Interviewer: The target is death-associated inhibitor of apoptosis 1-like, from Anneissia japonica.

Target sequence: MQKEIMQRTATFPKFEDEEDRVKTFRYWPHDRPDGRSMSEAGFFYGGFEDNARCFFCGRSLCQWEPDDLPLSEHAEHGSSCLWLRRKTKETLISKIYFASEFGFDSDVIAKVVSDHLEKKGQVFSLTNE

Starting minibinder sequence: DEERAEFLALARRGELPEEDKEAAREFAGENYGYDPEKNGRYLDFDLDEMQEDFVEWRMERAQ

Predicted complex (target, then binder):
């Protein structure tokens, strides 16, 4: 099987900084999802309709609804984004680290991890608010 | 060319007057096949390219 070419550099490097992405949402046409949550999911706004683009993979999405979770939408429509995969992995690792830092035993840690995976599967989302 | 660059920057920040935003939507429809009722969640065209073309078209008509 031909190897899939994994994108290793950002398509829009000037928006690698989350705060620079937040600034692009000044005239975003929606109250929800808000510009901060869109930016946390890797999106920036290019000024056309409600189209938002990931700074890394370049995935473009429009027709946003108020209950959309930006990271979930990114994962559903851009599962090959390396930045997104790293972002999702870091979130899970943070929850595991938190549990171990409080000295919970392995049974408690397994429960926390199991609940996280169950919630993730039920919501069809890779995002973490 | 300086005028074009300024207008393009305004477009890409979403700062165009509502009239020009509507014109961009119509331009995308006529020249790039954009239809919000049929496109779904994706654009079938390069947004950067479309905006550059729109700005050039719009400035010709302003003469």

Designer: Every structure and every statement about binding here comes from computation, not experiment.

Interviewer: What happens when the binder takes arginine 25 to asparagine, tyrosine 34 to phenylalanine and proline 36 to arginine?

Designer: That ranks far worse than the start, with no reliable placement on the target. Originally, Arg25 forms a salt bridge with target Glu49, Tyr34 rests against Phe48 and Glu49, and the Pro36 backbone hydrogen-bonds to Gln63. Any of the mutations could be responsible.

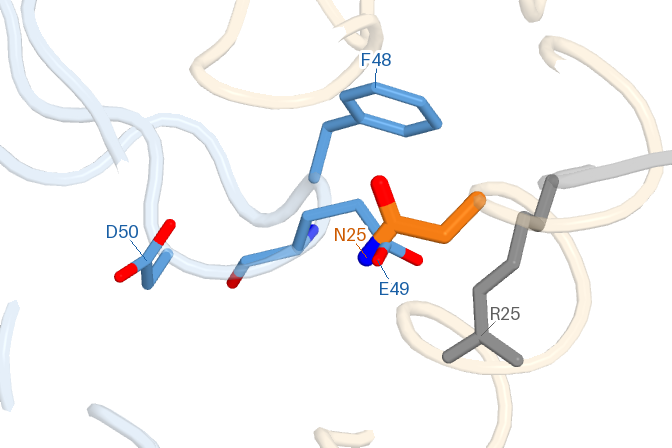
Arginine 25 to asparagine, overlaid on the earlier pose near target Phe48, Glu49 and Asp50, with the old side chain gray, the new one orange and target residues blue. Here and below, any dashes link polar atoms that lie close in one sampled model; a bond that most other predictions lack is treated as absent in the text.

Interviewer: And arginine 25 to leucine, with leucine 47 to alanine?

Designer: Predicted binding is greatly reduced, and the pose is uncertain. Leucine cannot pair with target Glu49, and alanine offers less surface to Phe48. Either could matter, and the starting design stays.

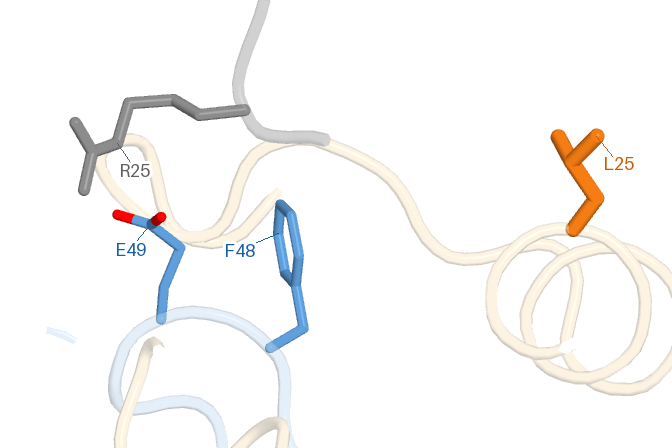
Arginine 25 to leucine, overlaid on the earlier pose beside target Phe48 and Glu49.

Interviewer: What about leucine 47 to glutamate alone?

Designer: It ranks better and becomes the current lead. On the binder's third helix, leucine only packs against target Phe48. Glutamate keeps that contact, extends to Gly46 and Arg53, hydrogen-bonds to Asn51 and the Phe48 backbone, and forms a salt bridge with Arg53. Its carbon stem apparently supplies packing while its carboxylate satisfies polar groups that leucine cannot.

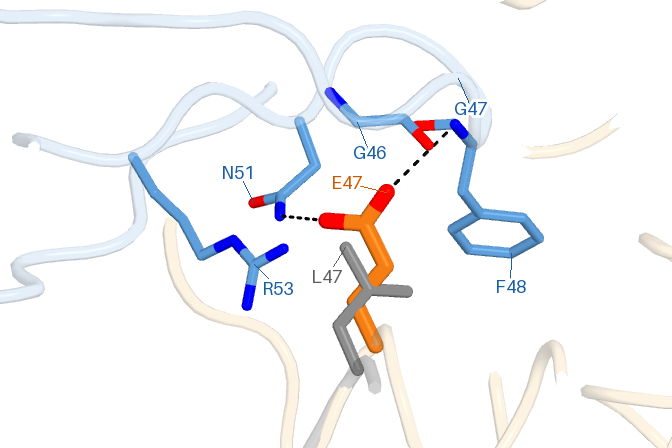
Leucine 47 to glutamate among target Gly46, Gly47, Phe48, Asn51 and Arg53.

Interviewer: With Glu47 carried forward, how do tyrosine 34 to phenylalanine and leucine 43 to tyrosine fare?

Designer: They rank worse than the current lead. Both are binder loop positions. Phe34 keeps its packing but lacks the hydroxyl that, in the lead, hydrogen-bonds to target Glu49. Tyr43 gives up leucine's contacts with Phe48 and Asn51, merely grazing Ser60 and Cys62. Binder Tyr42 also switches its hydrogen bond from His77 to Arg59. The mutations' effects cannot be separated.

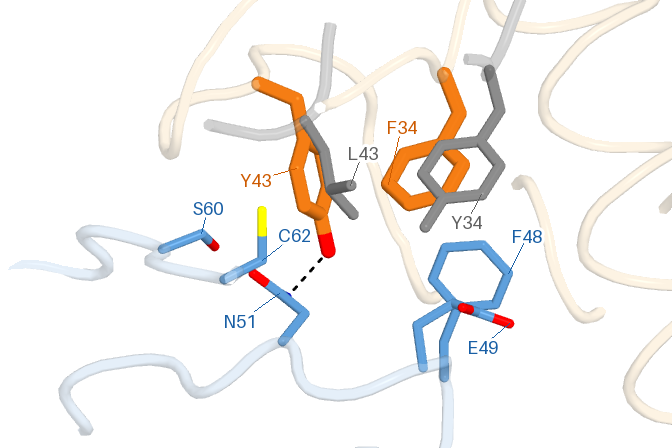
Tyrosine 34 to phenylalanine and leucine 43 to tyrosine, with target Phe48, Glu49, Asn51, Ser60 and Cys62.

Interviewer: Suppose we take arginine 41 to glutamine and glutamate 47 to glutamine.

Designer: The variant ranks far worse and has no dependable pose. In the lead, the binder's loop residue Arg41 forms salt bridges with target Asp68 and Glu73 and hydrogen-bonds to the Cys62 backbone. Glutamine is polar but neutral, so it can replace neither those charge pairs nor that of Glu47 with target Arg53, which plausibly explains the drop.

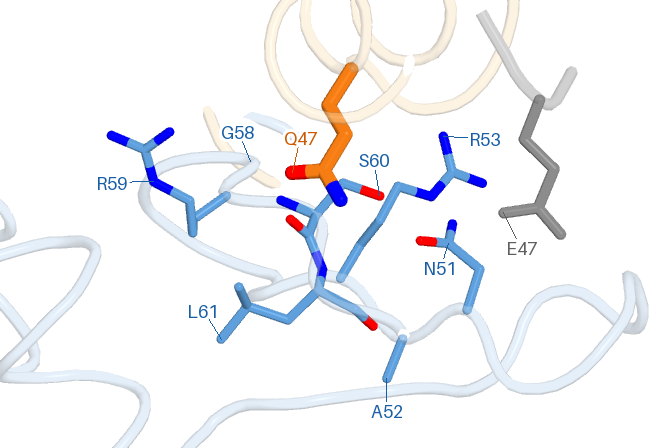
Glutamate 47 to glutamine, overlaid on the earlier pose near target Asn51, Arg53, Arg59 and Ser60.

Interviewer: How about tyrosine 42 to asparagine?

Designer: Predicted binding is essentially unchanged, so the lead stays. This loop tyrosine lies against target Arg59, Leu61 and His77, hydrogen-bonding to the histidine. Asparagine only brushes residues 59 to 62 of the target, and binder Glu47 loses its salt bridge too. The contacts don't explain why this costs so little, but the ring seems dispensable.

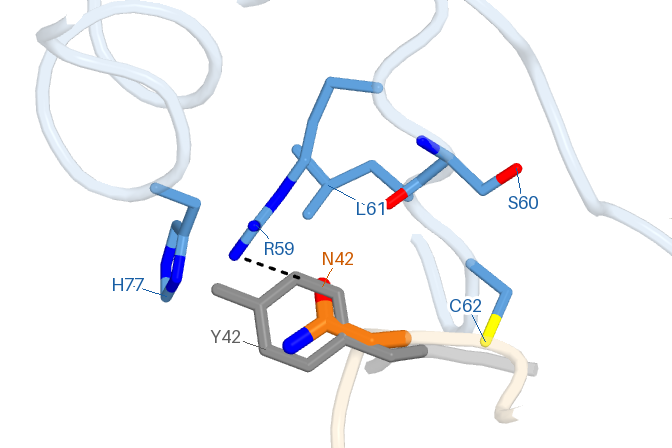
Tyrosine 42 to asparagine beside target Arg59, Ser60, Leu61, Cys62 and His77.

Interviewer: What comes of glycine 40 to aspartate plus arginine 41 to alanine?

Designer: A much worse ranking, without a trustworthy complex. Alanine cannot reach target Asp68 and Glu73. Gly40 only skims Cys62 and Gln63, but aspartate there could restrict the loop and brings negative charge near an acidic patch. Neither mutation is isolated.

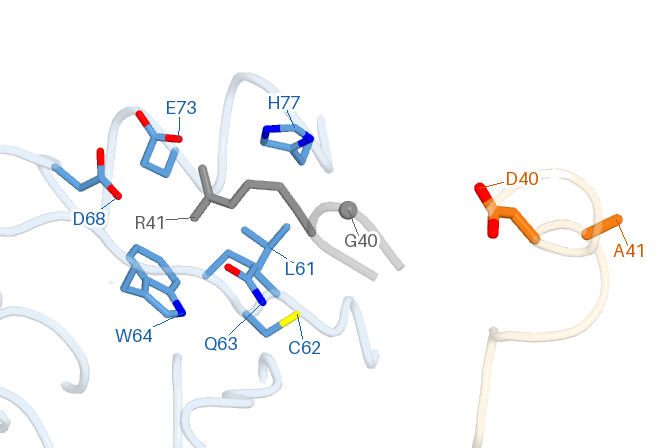
Glycine 40 to aspartate and arginine 41 to alanine, overlaid on the earlier pose near target Cys62, Gln63, Asp68 and Glu73.

Interviewer: And glycine 14 to asparagine by itself?

Designer: Predicted binding is sharply reduced, and no clear pose emerges. Gly14 has only faint contact with target Tyr27 and Gly47, so lost contacts don't account for it. The loop after the binder's first helix may need glycine's flexibility or lack room for a side chain.

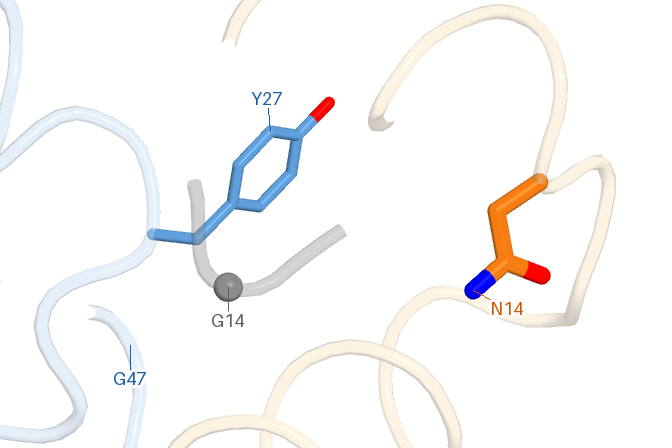
Glycine 14 to asparagine, overlaid on the earlier pose near target Tyr27 and Gly47.

Interviewer: What of alanine 11 to serine, alanine 28 to tryptophan and glutamine 51 to histidine?

Designer: Together they rank far worse, leaving the placement unresolved. In the lead, Ala11 grazes target Gly46 and Gly47, Ala28 packs against Phe48 from the second helix, and Gln51 hydrogen-bonds to the Gly46 backbone from the third. Tryptophan may crowd Phe48, or histidine may miss that bond.

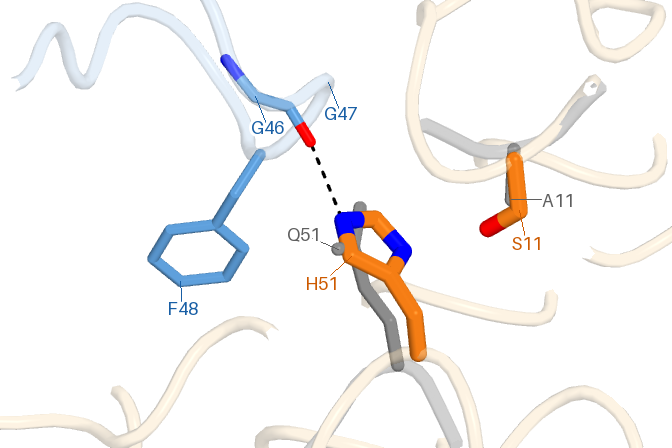
Glutamine 51 to histidine and alanine 11 to serine, with target Gly46, Gly47 and Phe48.

Interviewer: How does leucine 43 to asparagine do?

Designer: It ranks worse. Asn43 hydrogen-bonds to target Asn51 and pairs backbone to backbone with Ser60, while binder Glu15 gains a bond to Tyr27. But leucine's packing on Phe48 disappears, and binder Glu47 loses its links to Gly46, Asn51 and Arg53. The new hydrogen bonds apparently don't repay the lost packing and the disturbance to Glu47.

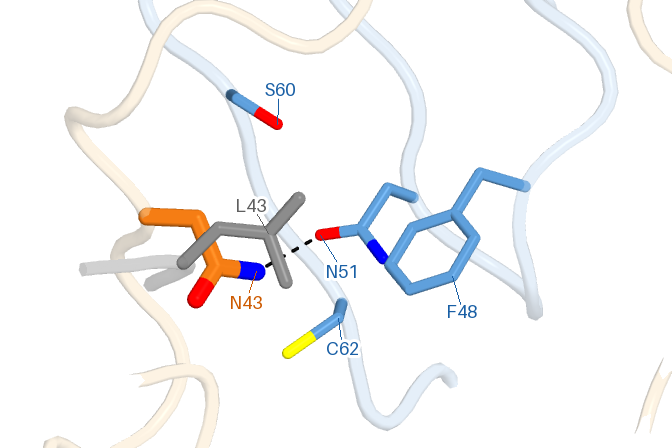
Leucine 43 to asparagine among target Phe48, Asn51, Ser60 and Cys62.

Interviewer: And methionine 50 to leucine?

Designer: Predicted binding is heavily reduced, with no convincing pose. Met50 sits against target Phe48 from the third helix. Leucine is also hydrophobic, but shorter and branched, so the fit may depend on methionine's reach and flexibility.

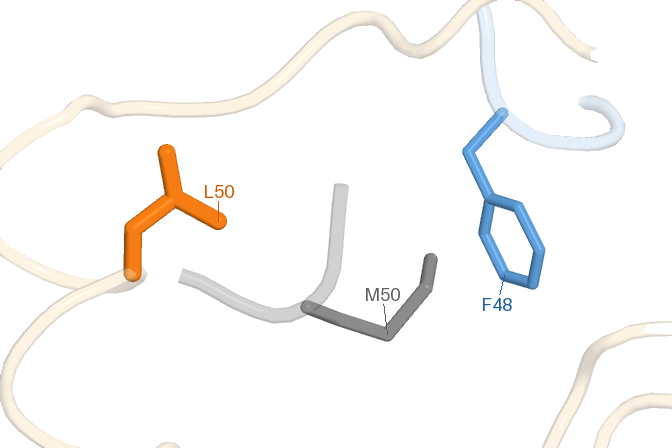
Methionine 50 to leucine, overlaid on the earlier pose beside target Phe48.

Interviewer: What happens with alanine 11 to asparagine, tyrosine 42 to aspartate and glutamine 51 to threonine?

Designer: This variant ranks far worse. Asn11 remains marginal beside target Gly46 and Gly47, and Asp42 trades tyrosine's contacts for a salt bridge with Arg59. Thr51 loses the Gly46 hydrogen bond, probably because it is too short, and binder Glu47 no longer pairs with Arg53. Those losses may outweigh the new bridge.

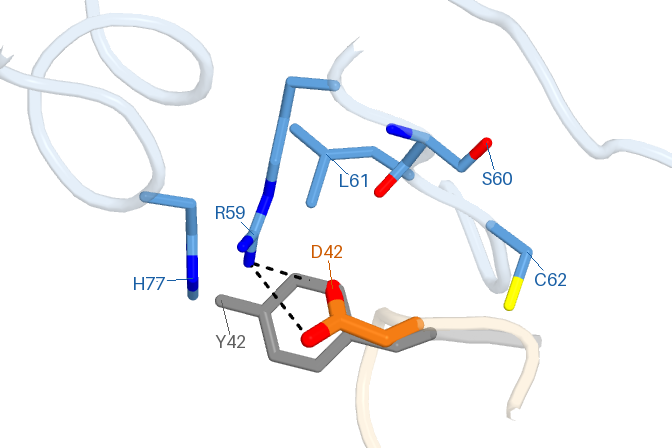
Tyrosine 42 to aspartate near target Arg59, Leu61 and His77.

Interviewer: How about glutamate 47 to lysine with glutamine 51 to glutamate?

Designer: It ranks much worse, and the pose is unreliable. Lysine puts positive charge where Glu47 meets target Arg53. Glutamate at 51 cannot donate a hydrogen bond to a backbone carbonyl, as glutamine presumably does at target Gly46. Both are plausible causes.

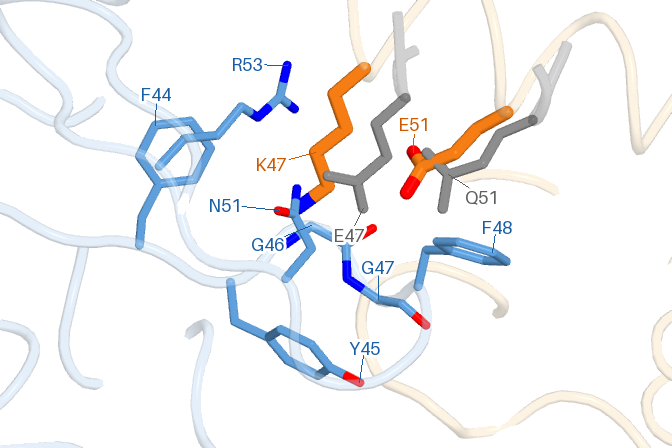
Glutamate 47 to lysine and glutamine 51 to glutamate, overlaid on the earlier pose near target Gly46, Phe48, Asn51 and Arg53.

Interviewer: And arginine 13 to threonine, glutamate 15 to glutamine and tyrosine 42 to aspartate?

Designer: Predicted binding is improved, and all are carried into the current lead. Thr13, on the first helix, lightly touches target Gly46 and Gly47 as well as Tyr27, which arginine already grazes. Gln15 packs on Tyr27 as glutamate does. Asp42 again swaps tyrosine's contacts for the Arg59 salt bridge, this time with binder Gln51 and the Glu47 bridge intact. Binder Gly40 gains a backbone hydrogen bond to Gln63, while Leu43 and Phe45 come off Phe48. Since Asp42 appears in both a better and a worse variant, it cannot take the credit alone.

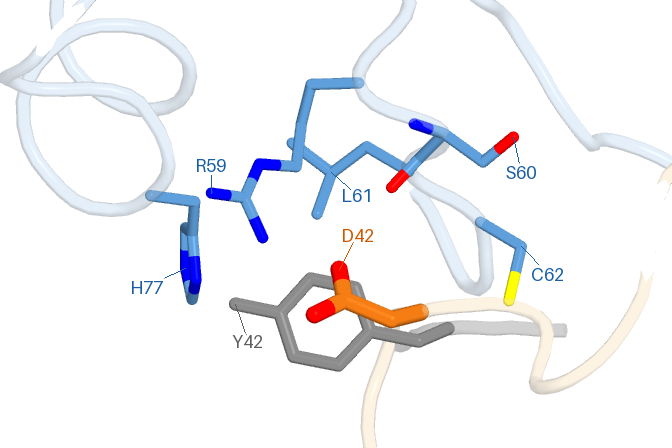
Tyrosine 42 to aspartate, with target Arg59, Ser60, Leu61, Cys62 and His77.

Interviewer: From there, what do proline 36 to tyrosine and leucine 43 to methionine do?

Designer: They rank far worse, with no settled placement. In the lead, the Pro36 backbone hydrogen-bonds to target Gln63 and Leu43 rests on Asn51. Proline's rigidity may shape the loop, or methionine may fit less well than leucine.

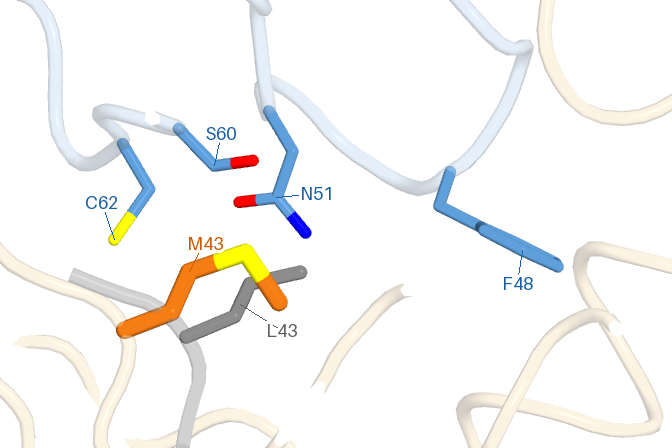
Leucine 43 to methionine near target Phe48, Asn51, Ser60 and Cys62.

Interviewer: What about alanine 24 to methionine with glutamate 56 to arginine?

Designer: That ranks better, and both are kept. On the second helix, Ala24 hardly reaches target Phe48, whereas the longer methionine packs against it. Binder Leu43 and Phe45 also regain contact with Phe48. Position 56 has no lasting target contact either way, so fuller burial of the ring is the likelier explanation, though the added positive charge could contribute.

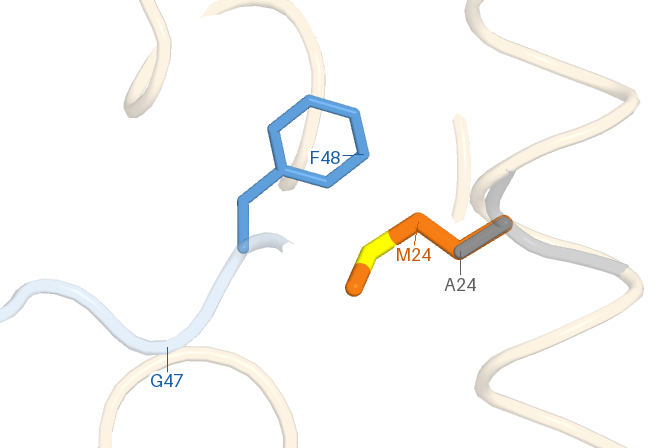
Alanine 24 to methionine beside target Gly47 and Phe48.

Interviewer: Which design ranks highest overall?

Designer: That one, carrying Thr13, Gln15, Met24, Asp42, Glu47 and Arg56. It ranks far better than the start, with a confidently predicted interface.

Final sequence: DEERAEFLALARTGQLPEEDKEAMREFAGENYGYDPEKNGRDLDFDEDEMQEDFVRWRMERAQ

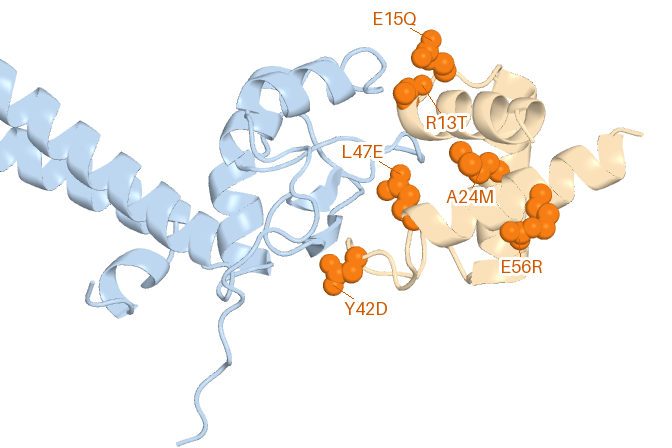
The whole final complex, with the target pale blue, the binder pale orange and side chains that differ from the start as orange spheres.

Interviewer: So what does this target want from a binder?

Designer: The predictions favor surrounding target Phe48 with well-fitted hydrophobic side chains, here binder Met24, Ala28, Tyr34, Leu43, Phe45 and Met50. Around that cluster, they favor complementary charges: binder Arg25 against target Glu49, Arg41 against Asp68 and Glu73, and Glu47 and Asp48 against Arg53. Glu47 has the clearest support, since it helps on its own. Position 42 is more tolerant, and aspartate there pairs with target Arg59.

Backbone hydrogen bonds complete the modelled interface: the binder's loop residues 36, 40 and 41 engage target Cys62 and Gln63, and binder Gln51 reaches the backbone of target Gly46. The predictions argue against asparagine in place of binder Gly14 or Leu43, and against leucine in place of Met50. Less certainly, because those mutations come in combinations, they discourage removing the charges at 25, 41 and 47, replacing Pro36 or Gln51, and adding bulk at 28.